The target was phosphoglycerate mutase from the Bacteroidota/Chlorobiota group.

Target sequence: MIFISAVHNYAQPKIYLVRHSEKIEDWQKDLTDFQPLNKKGIETSQRLAKYFYKINLSAIYSSPVTRTLQTVYNVSKDKKLKIEIAEACNDTSLLDSFINSLNKKFKKNESVLIVSHSNIIPYFLIKLGLKKEKFDEMKFTKSNNWLVTDYYGEIFIIEQNKNPQKIYKEKF

Starting minibinder sequence: MEKELEKELDEEDLEKIEEIVDAVEEFLLKSFGGRLSPEDKKEERENVLIVFVYRRRRERRRR

Backbone model:
């Protein structure tokens, strides 16, 4: 039985996971999904595109929210990759199925970019294998009993095919 | 992609989308001193359309 499960041999792509860039603060509360990036957020998104200049990507995934789409727009344009909508990027209940789909679709030498939200990213990382003793290193904080990433300009890298699996972050 | 997404929307939805596009573009123009390329304007409208469609899909699932 264990050997049959190993034969499924899901290729586990490298994952780049990032929070949307800085958003405007003065926006219509009933239109939160449409809240755009501010000037600083646009500059941060331009740095994100520079980060990927020499990094190959096979796909870009975003939640269906203006600020996440804007964050990866320049990467999408530079790489000539359509931004794929993944509701899991804004809904923790969908993370397991989404991660499984990535591991089915992509080979181990492929990389994907995922843009998500402050209250989703810690749980994304946990589902990808981040251990509790690493939370301080990631600088997670709490908001209303949820783990959050309350900062910008950092990208999480998950190298799923390393032994042991390697999860770390870089500034961009 | 725009044509396929618009099939899910009625005329009232399309009018609301244009209002939202105008509001988003107004903030972007103020941030960049009144300069958005035609490509950037087209992309922002498409992004608003995508967000609106997924919001409507979520609303339909709750009913």
């Amino acid at each position: 039985m264990i050997f049959i499960s190993a034969v499924h041999n899901y290729a586990q792509p490298k994952i780049y996971l990032v929070r949307h860039s800085e958003k405007i603060e003065d926006w219509q509360k009933d239109l939160t999904d449409f809240q755009p990036l501010n000037k600083k957020g646009i500059e941060t998104s331009q740095r994100l595109a520079k980060y990927f200049y020499k990094i190959n990507l096979s796909a870009i995934y975003s939640s269906p929210v203006t600020r996440t789409l804007q964050t990866v727009y320049n990467v999408s344009k530079d790489k000539k990759l359509k931004i794929e909508i993944a509701e899991a990027c804004n809904d923790t209940s969908l993370l397991d199925s989404f991660i499984n789909s990535l591991n089915k679709k992509f080979k181990k030498n492929e990389s994907v970019l995922i843009v998500s939200h402050s209250n989703i990213i810690p749980y994304f990382l946990i589902k990808l294998g981040l251990k509790k003793e690493k939370f301080d290193e990631m600088k997670f904080t709490k908001s209303n009993n949820w783990l959050v990433t309350d900062y910008y300009g950092e990208i999480f890298i998950i190298e799923q095919n390393k032994n042991p699996q390697k999860i770390y972050k870089e500034k961009f | 992609m725009e044509k396929e997404l618009e099939k899910e929307l009625d005329e009232e939805d399309l009018e609301k989308i244009e209002e939202i596009v105008d509001a988003v573009e107004e903030f972007l123009l103020k941030s960049f001193g009144g300069r958005l390329s035609p490509e950037d304007k087209k992309e922002e409208r498409e992004n608003v359309l995508i967000v609106f469609v997924y919001r409507r899909r979520r609303e339909r699932r709750r009913r």

Nothing here was measured; every structure and outcome is a prediction.

The first mutant, I20D/E43Y/F52W, looked in prediction like a worse binder than the starting design, which remained the running best. Binder Ile20 had rested against the target's Leu31 and Phe34, whereas aspartate hardly reached them. Placing a charge beside that hydrophobic pair may have outweighed the new hydrogen bond from binder Tyr43 to the backbone of target Leu69.

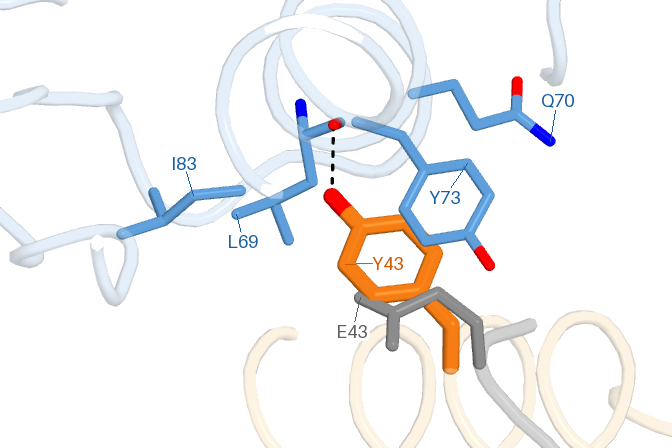
E43Y is shown by target Leu69, Tyr73 and Ile83, with the old side chain gray, the new one orange and target residues blue. Here and below, any dashes link polar atoms that lie close in one sampled model; the text follows the consensus of the predictions, so the two can differ.

Modelled with the target, D40N/V48I seemed no different as a binder and was not kept. Isoleucine at binder position 48 met target Phe34 just as valine had, while position 40 stayed on the fringe of the interface.

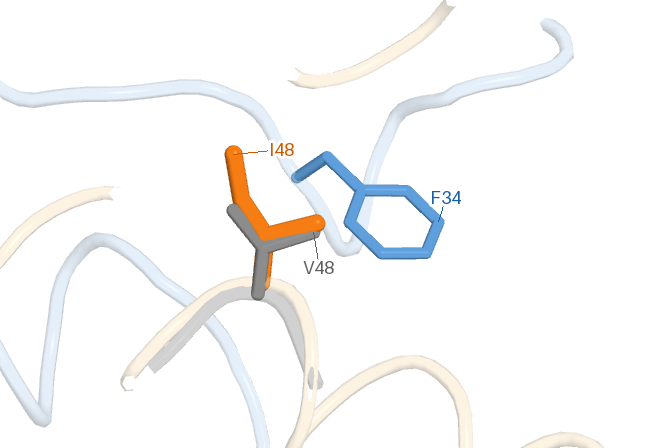
V48I is shown beside target Phe34.

Against the running best, I20L/N47I/I50R was computed to be about equivalent and was set aside. Binder Ile47 reached target Thr66, Leu69, Gln70 and Tyr73, where asparagine had met only Leu69. However, binder Arg50 traded packing against target Leu69 and Ile85 for a backbone hydrogen bond to Ile83, so gain and loss may have cancelled.

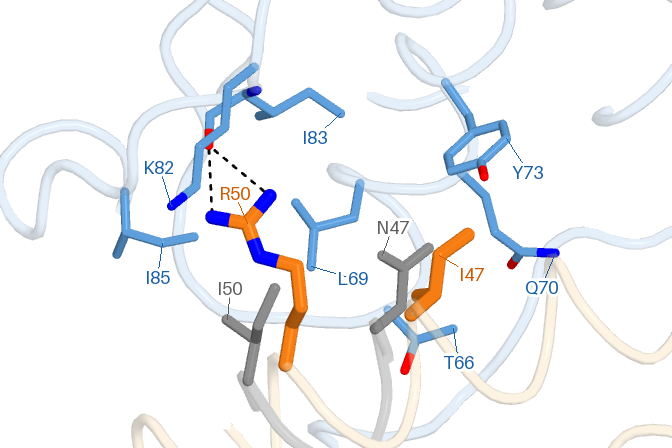
N47I and I50R appear with target Leu69, Tyr73, Ile83 and Ile85.

The predicted consequence of V48Y/V51I was weakened binding, and both changes were dropped. Binder Tyr48 found no partner beyond target Phe34, and binder Ile51 lost valine's contact with target Pro64. Enlarging two neighbors on the same helix face may have crowded this patch.

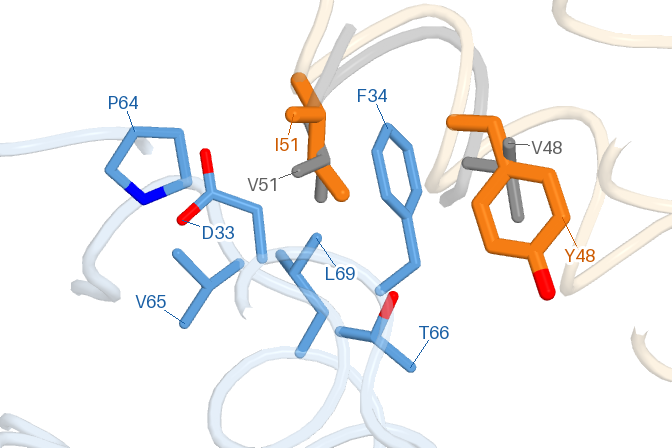
V48Y and V51I appear with target Asp33, Phe34, Pro64 and Val65.

If tested, D40W/E44L/V51F would be expected to fall far behind the running best. It yielded no reliable model of the complex. Binder Val51 had nestled among target Asp33, Phe34, Pro64 and Val65, where a rigid aromatic ring plausibly lacked room, although the other changes could have contributed.

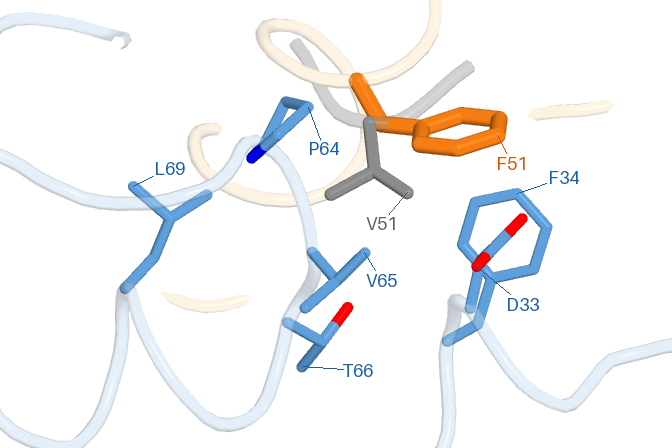
V51F is shown with target Asp33, Phe34, Pro64 and Val65.

According to the model, E39K/E43Q/V51R likely diminished binding greatly. The binder could not be placed with confidence, leaving no new contacts to read. One possible cause was the cost of burying arginine's charge in valine's largely nonpolar site.

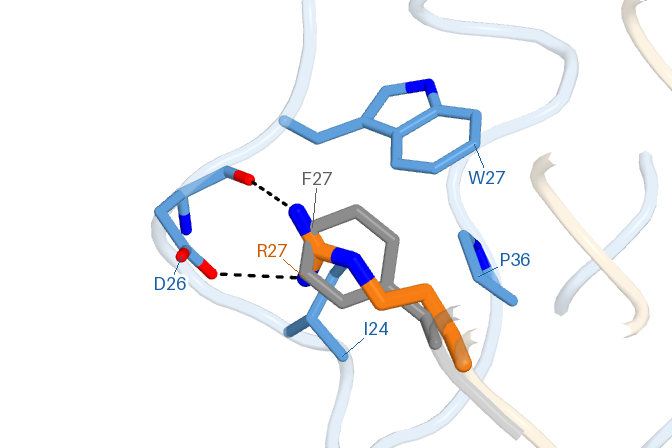
F27R is shown with target Ile24, Asp26 and Trp27.

That preceding pair of sentences on arginine concerned the seventh mutant; the sixth, F27R/R55S, likely had no effect on binding according to the model and was not kept. Binder Arg27 retained phenylalanine's packing against target Ile24 and Trp27 and added a salt bridge to Asp26. This perhaps offset binder Ser55 losing arginine's contacts with target Asp30 and Phe34. Like E39K/E43Q/V51R after it, it left the running best unchanged.

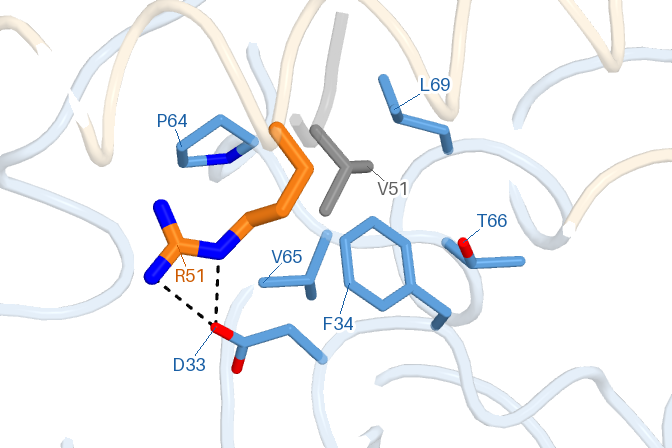
V51R is shown with target Asp33, Phe34, Pro64 and Val65.

In the modelled complex, E39L/E44Y/V51M seemed neither stronger nor weaker, and the starting design stayed. Flexible binder Met51 kept valine's partners and added target Thr66 and Leu69, while binder Tyr44 hydrogen-bonded to the backbone of target Phe34. The binder shifted, however, and lost contacts with target Leu31 and Ile42.

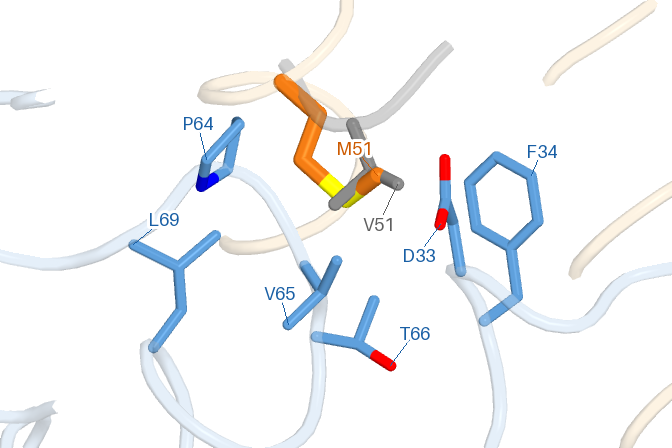
V51M appears among target Phe34, Pro64, Thr66 and Leu69.

Compared with the running best, D10S/F32H/N47I was computed to be better, and all three changes were carried forward. Binder Ile47 again spread across target Thr66, Leu69, Gln70 and Tyr73, this time with binder Ile50 intact. Binder Ser10 made no lasting contact and His32 only grazed target Ile42, so the added hydrophobic packing was the likeliest explanation, though it was not isolated.

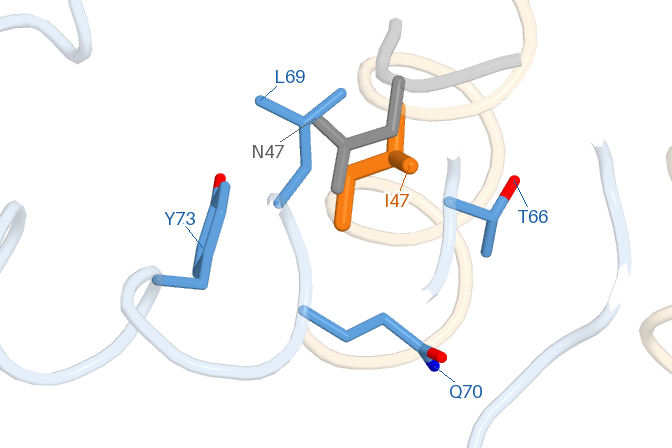
N47I is shown with target Thr66, Leu69, Gln70 and Tyr73.

S31H/H32I/F52V resulted in much weaker predicted binding and was discarded. Binder position 31 switched from target Lys39 to Ile24, and binder Ile32 took over the lysine. Binder Val52 still met target Phe34, but contacts with target Leu31 and Pro64 disappeared elsewhere. No single change clearly explained so large a drop.

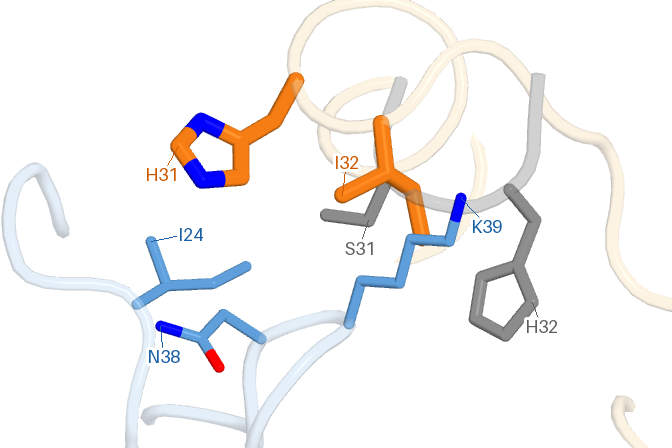
S31H and H32I appear by target Ile24 and Lys39, with the old binder laid onto the new pose.

In a test, E46H/V51I would be expected to come out ahead, and it became the running best. Binder His46 kept glutamate's hydrogen bond to target Tyr73 and added ring packing. Binder Ile51 exchanged target Asp33 for Leu69, a better hydrophobic match, and retained Pro64, unlike when paired with V48Y. Elsewhere, binder His32 gained packing against target Ile24 and a hydrogen bond to Asp26.

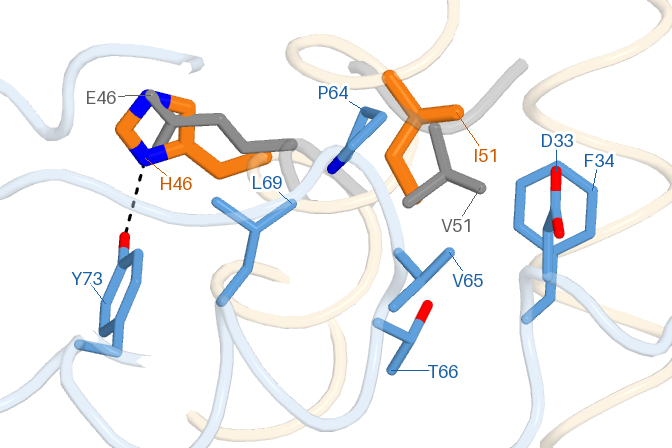
E46H and V51I appear with target Phe34, Pro64, Leu69 and Tyr73.

The model suggested that H32I/I47L sharply diminished binding, so it was rejected. Binder Ile32 lost histidine's hold on target Ile24 and Asp26. Binder Leu47 kept target Leu69 and Gln70 but missed Thr66 and Tyr73, hinting that branching mattered as well as hydrophobicity.

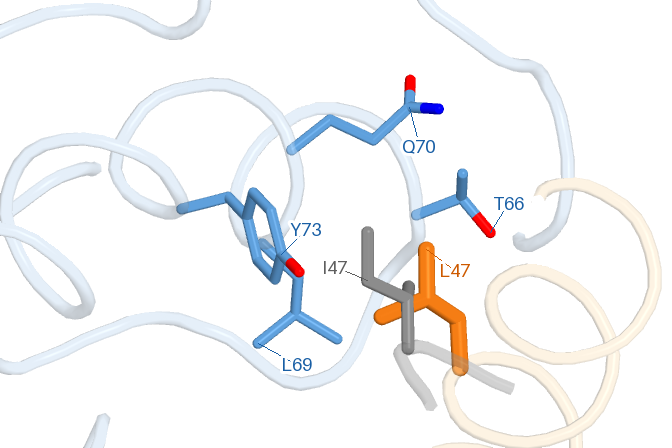
I47L is shown with target Thr66, Leu69, Gln70 and Tyr73.

V24K/L28Q/R55F looked like a worse binder in the model and was dropped. Binder Lys24 added hydrogen bonds to target Thr66 and the Phe34 backbone. These apparently could not compensate as binder Phe55 gave up arginine's salt bridge to target Asp33 and binder His32 lost its partners.

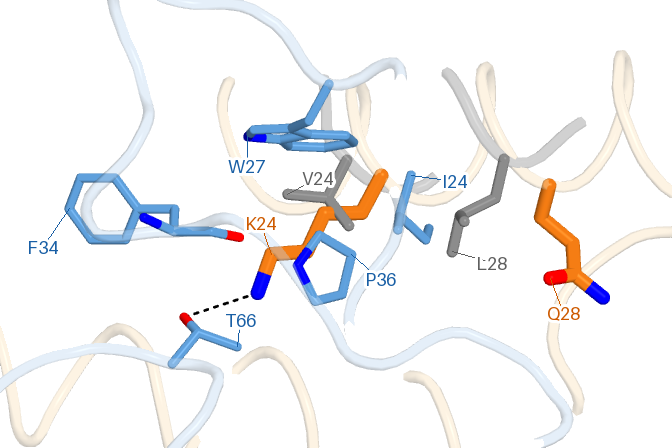
V24K and L28Q appear with target Ile24, Trp27, Phe34 and Thr66.

Modelled in complex, F27E/E43L seemed weaker than the running best. Binder Phe27 had covered target Ile24, Asp26 and Trp27; glutamate kept only Trp27 and may have been repelled by Asp26. Binder Leu43 still lay against target Tyr73 but could not form the salt bridge to Lys77.

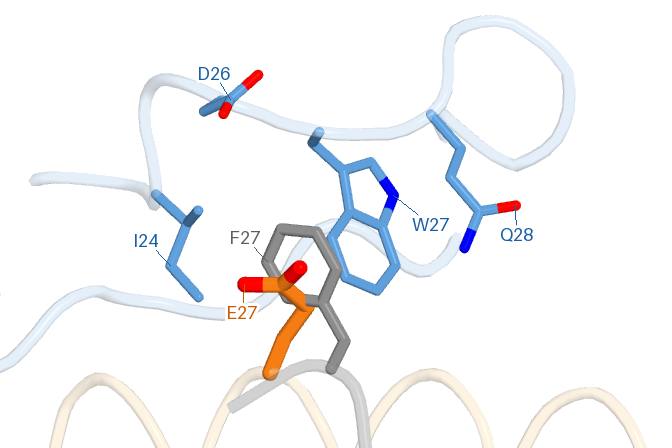
F27E is shown with target Ile24, Asp26 and Trp27.

Set against the running best, I20L/E44V/R58G was computed to be far worse. Binder Leu20 regained target Leu31, and the other two positions had been marginal, so local contacts explained little. Glycine may have loosened the helix, as binder Arg61 lost its salt bridge to target Glu87. Binder His32 also let go of target Ile24 and Asp26.

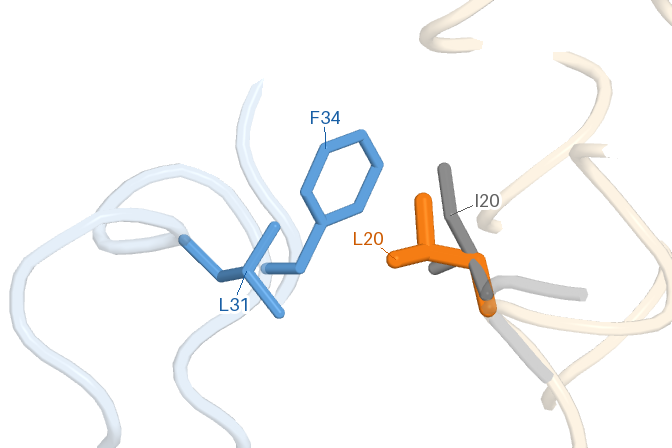
I20L appears beside target Leu31 and Phe34.

The predicted effect of V24W/E44L/H46V was greatly weakened binding, leaving the running best in place. Bulky binder Trp24 met target Pro36 instead of Trp27, and binder Val46 could not hydrogen-bond to target Tyr73. Once more, binder His32 lost its partners.

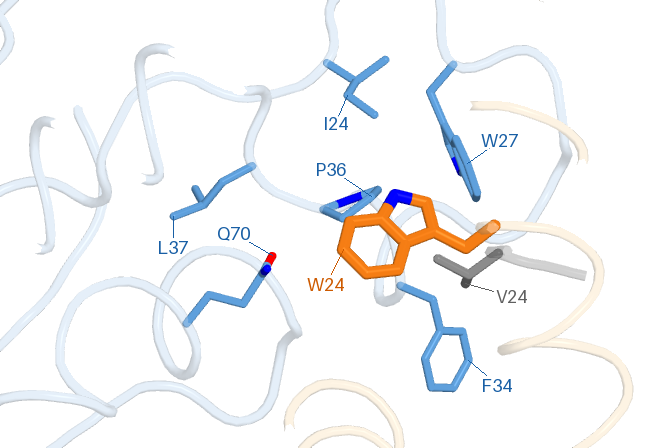
V24W is shown with target Trp27, Phe34 and Pro36.

If tested, E39R/V48F/R55F would be expected to trail the running best. Binder Phe48 added target Thr66, but binder Phe55 lost arginine's contacts with target Asp33 and Phe34. Both mutants carrying R55F thus fared worse, which suggested, without proving, that an aromatic ring suited this site poorly.

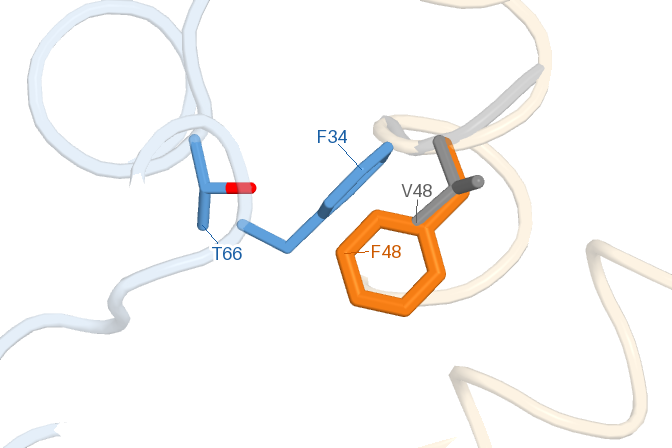
V48F appears beside target Phe34 and Thr66.

Going by the model, E43I/R58K/R61G likely left binding unchanged, and it was not adopted. Binder Lys58 took over the salt bridge to target Glu87 from binder Arg61. Binder Ile43 kept target Tyr73 while losing Lys77, suggesting that this second salt bridge was dispensable.

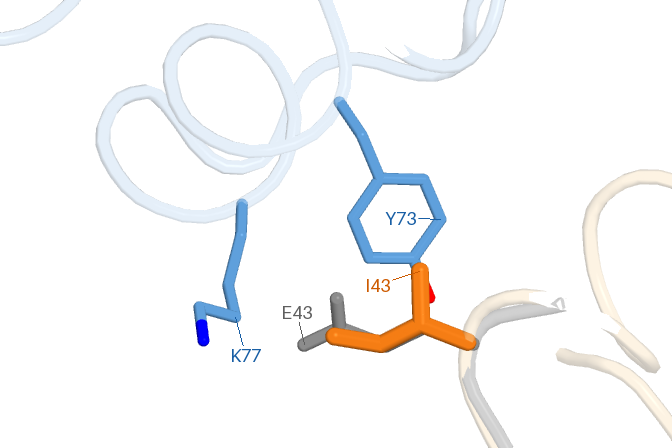
E43I is shown with target Tyr73 and Lys77.

F27G/E43D looked neither better nor worse in prediction and was not kept. Binder Asp43 preserved glutamate's contacts with target Tyr73 and Lys77. Binder Gly27 shed nearly all of phenylalanine's packing, and His32 moved from target Ile24 and Asp26 to Lys39. New contacts from binder Val24 and Leu28 to target Pro36 may have compensated.

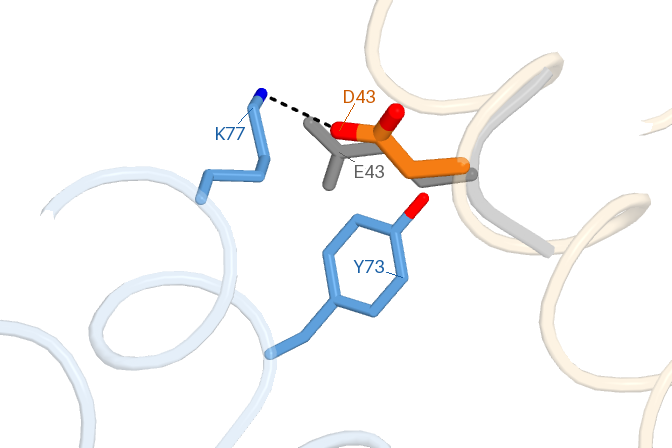
E43D is shown with target Tyr73 and Lys77.

The best design overall carried D10S, F32H, E46H, N47I and V51I. It had a confidently modelled interface and was predicted to bind better than the start.

Final sequence: MEKELEKELSEEDLEKIEEIVDAVEEFLLKSHGGRLSPEDKKEERHIVLIIFVYRRRRERRRR

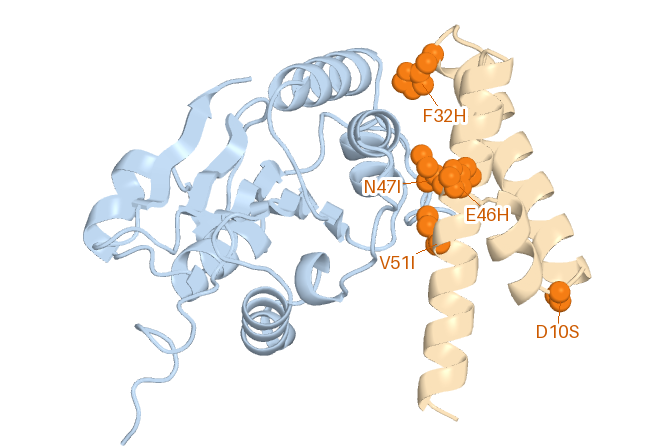
The final complex is shown with the target pale blue, the binder pale orange and the changed side chains as orange spheres.

The predictions favored a core of medium-sized hydrophobic binder residues: Ile47 against target Thr66, Leu69, Gln70 and Tyr73, Ile50 against target Leu69 and Ile85, and Ile51 among target Phe34, Pro64, Val65 and Leu69. Binder Ile20, Val48 and Phe52 completed a nonpolar cover over target Phe34.

Around that core, they favored side chains able both to pack and to make polar bonds: binder His46 at target Tyr73, binder Arg55 at target Asp33, and binder Tyr54, with a nearby positive charge, at target Glu87. Binder His32 at target Ile24 and Asp26 appeared helpful, though one mutant lost those contacts without penalty.

The predictions disfavored mutants with phenylalanine or arginine at binder position 51, aromatics at 48 or 55, acids at 20 or 27, long or bulky residues at 24, or isoleucine at 32. Because every mutant combined changes, each of these preferences remained an inference.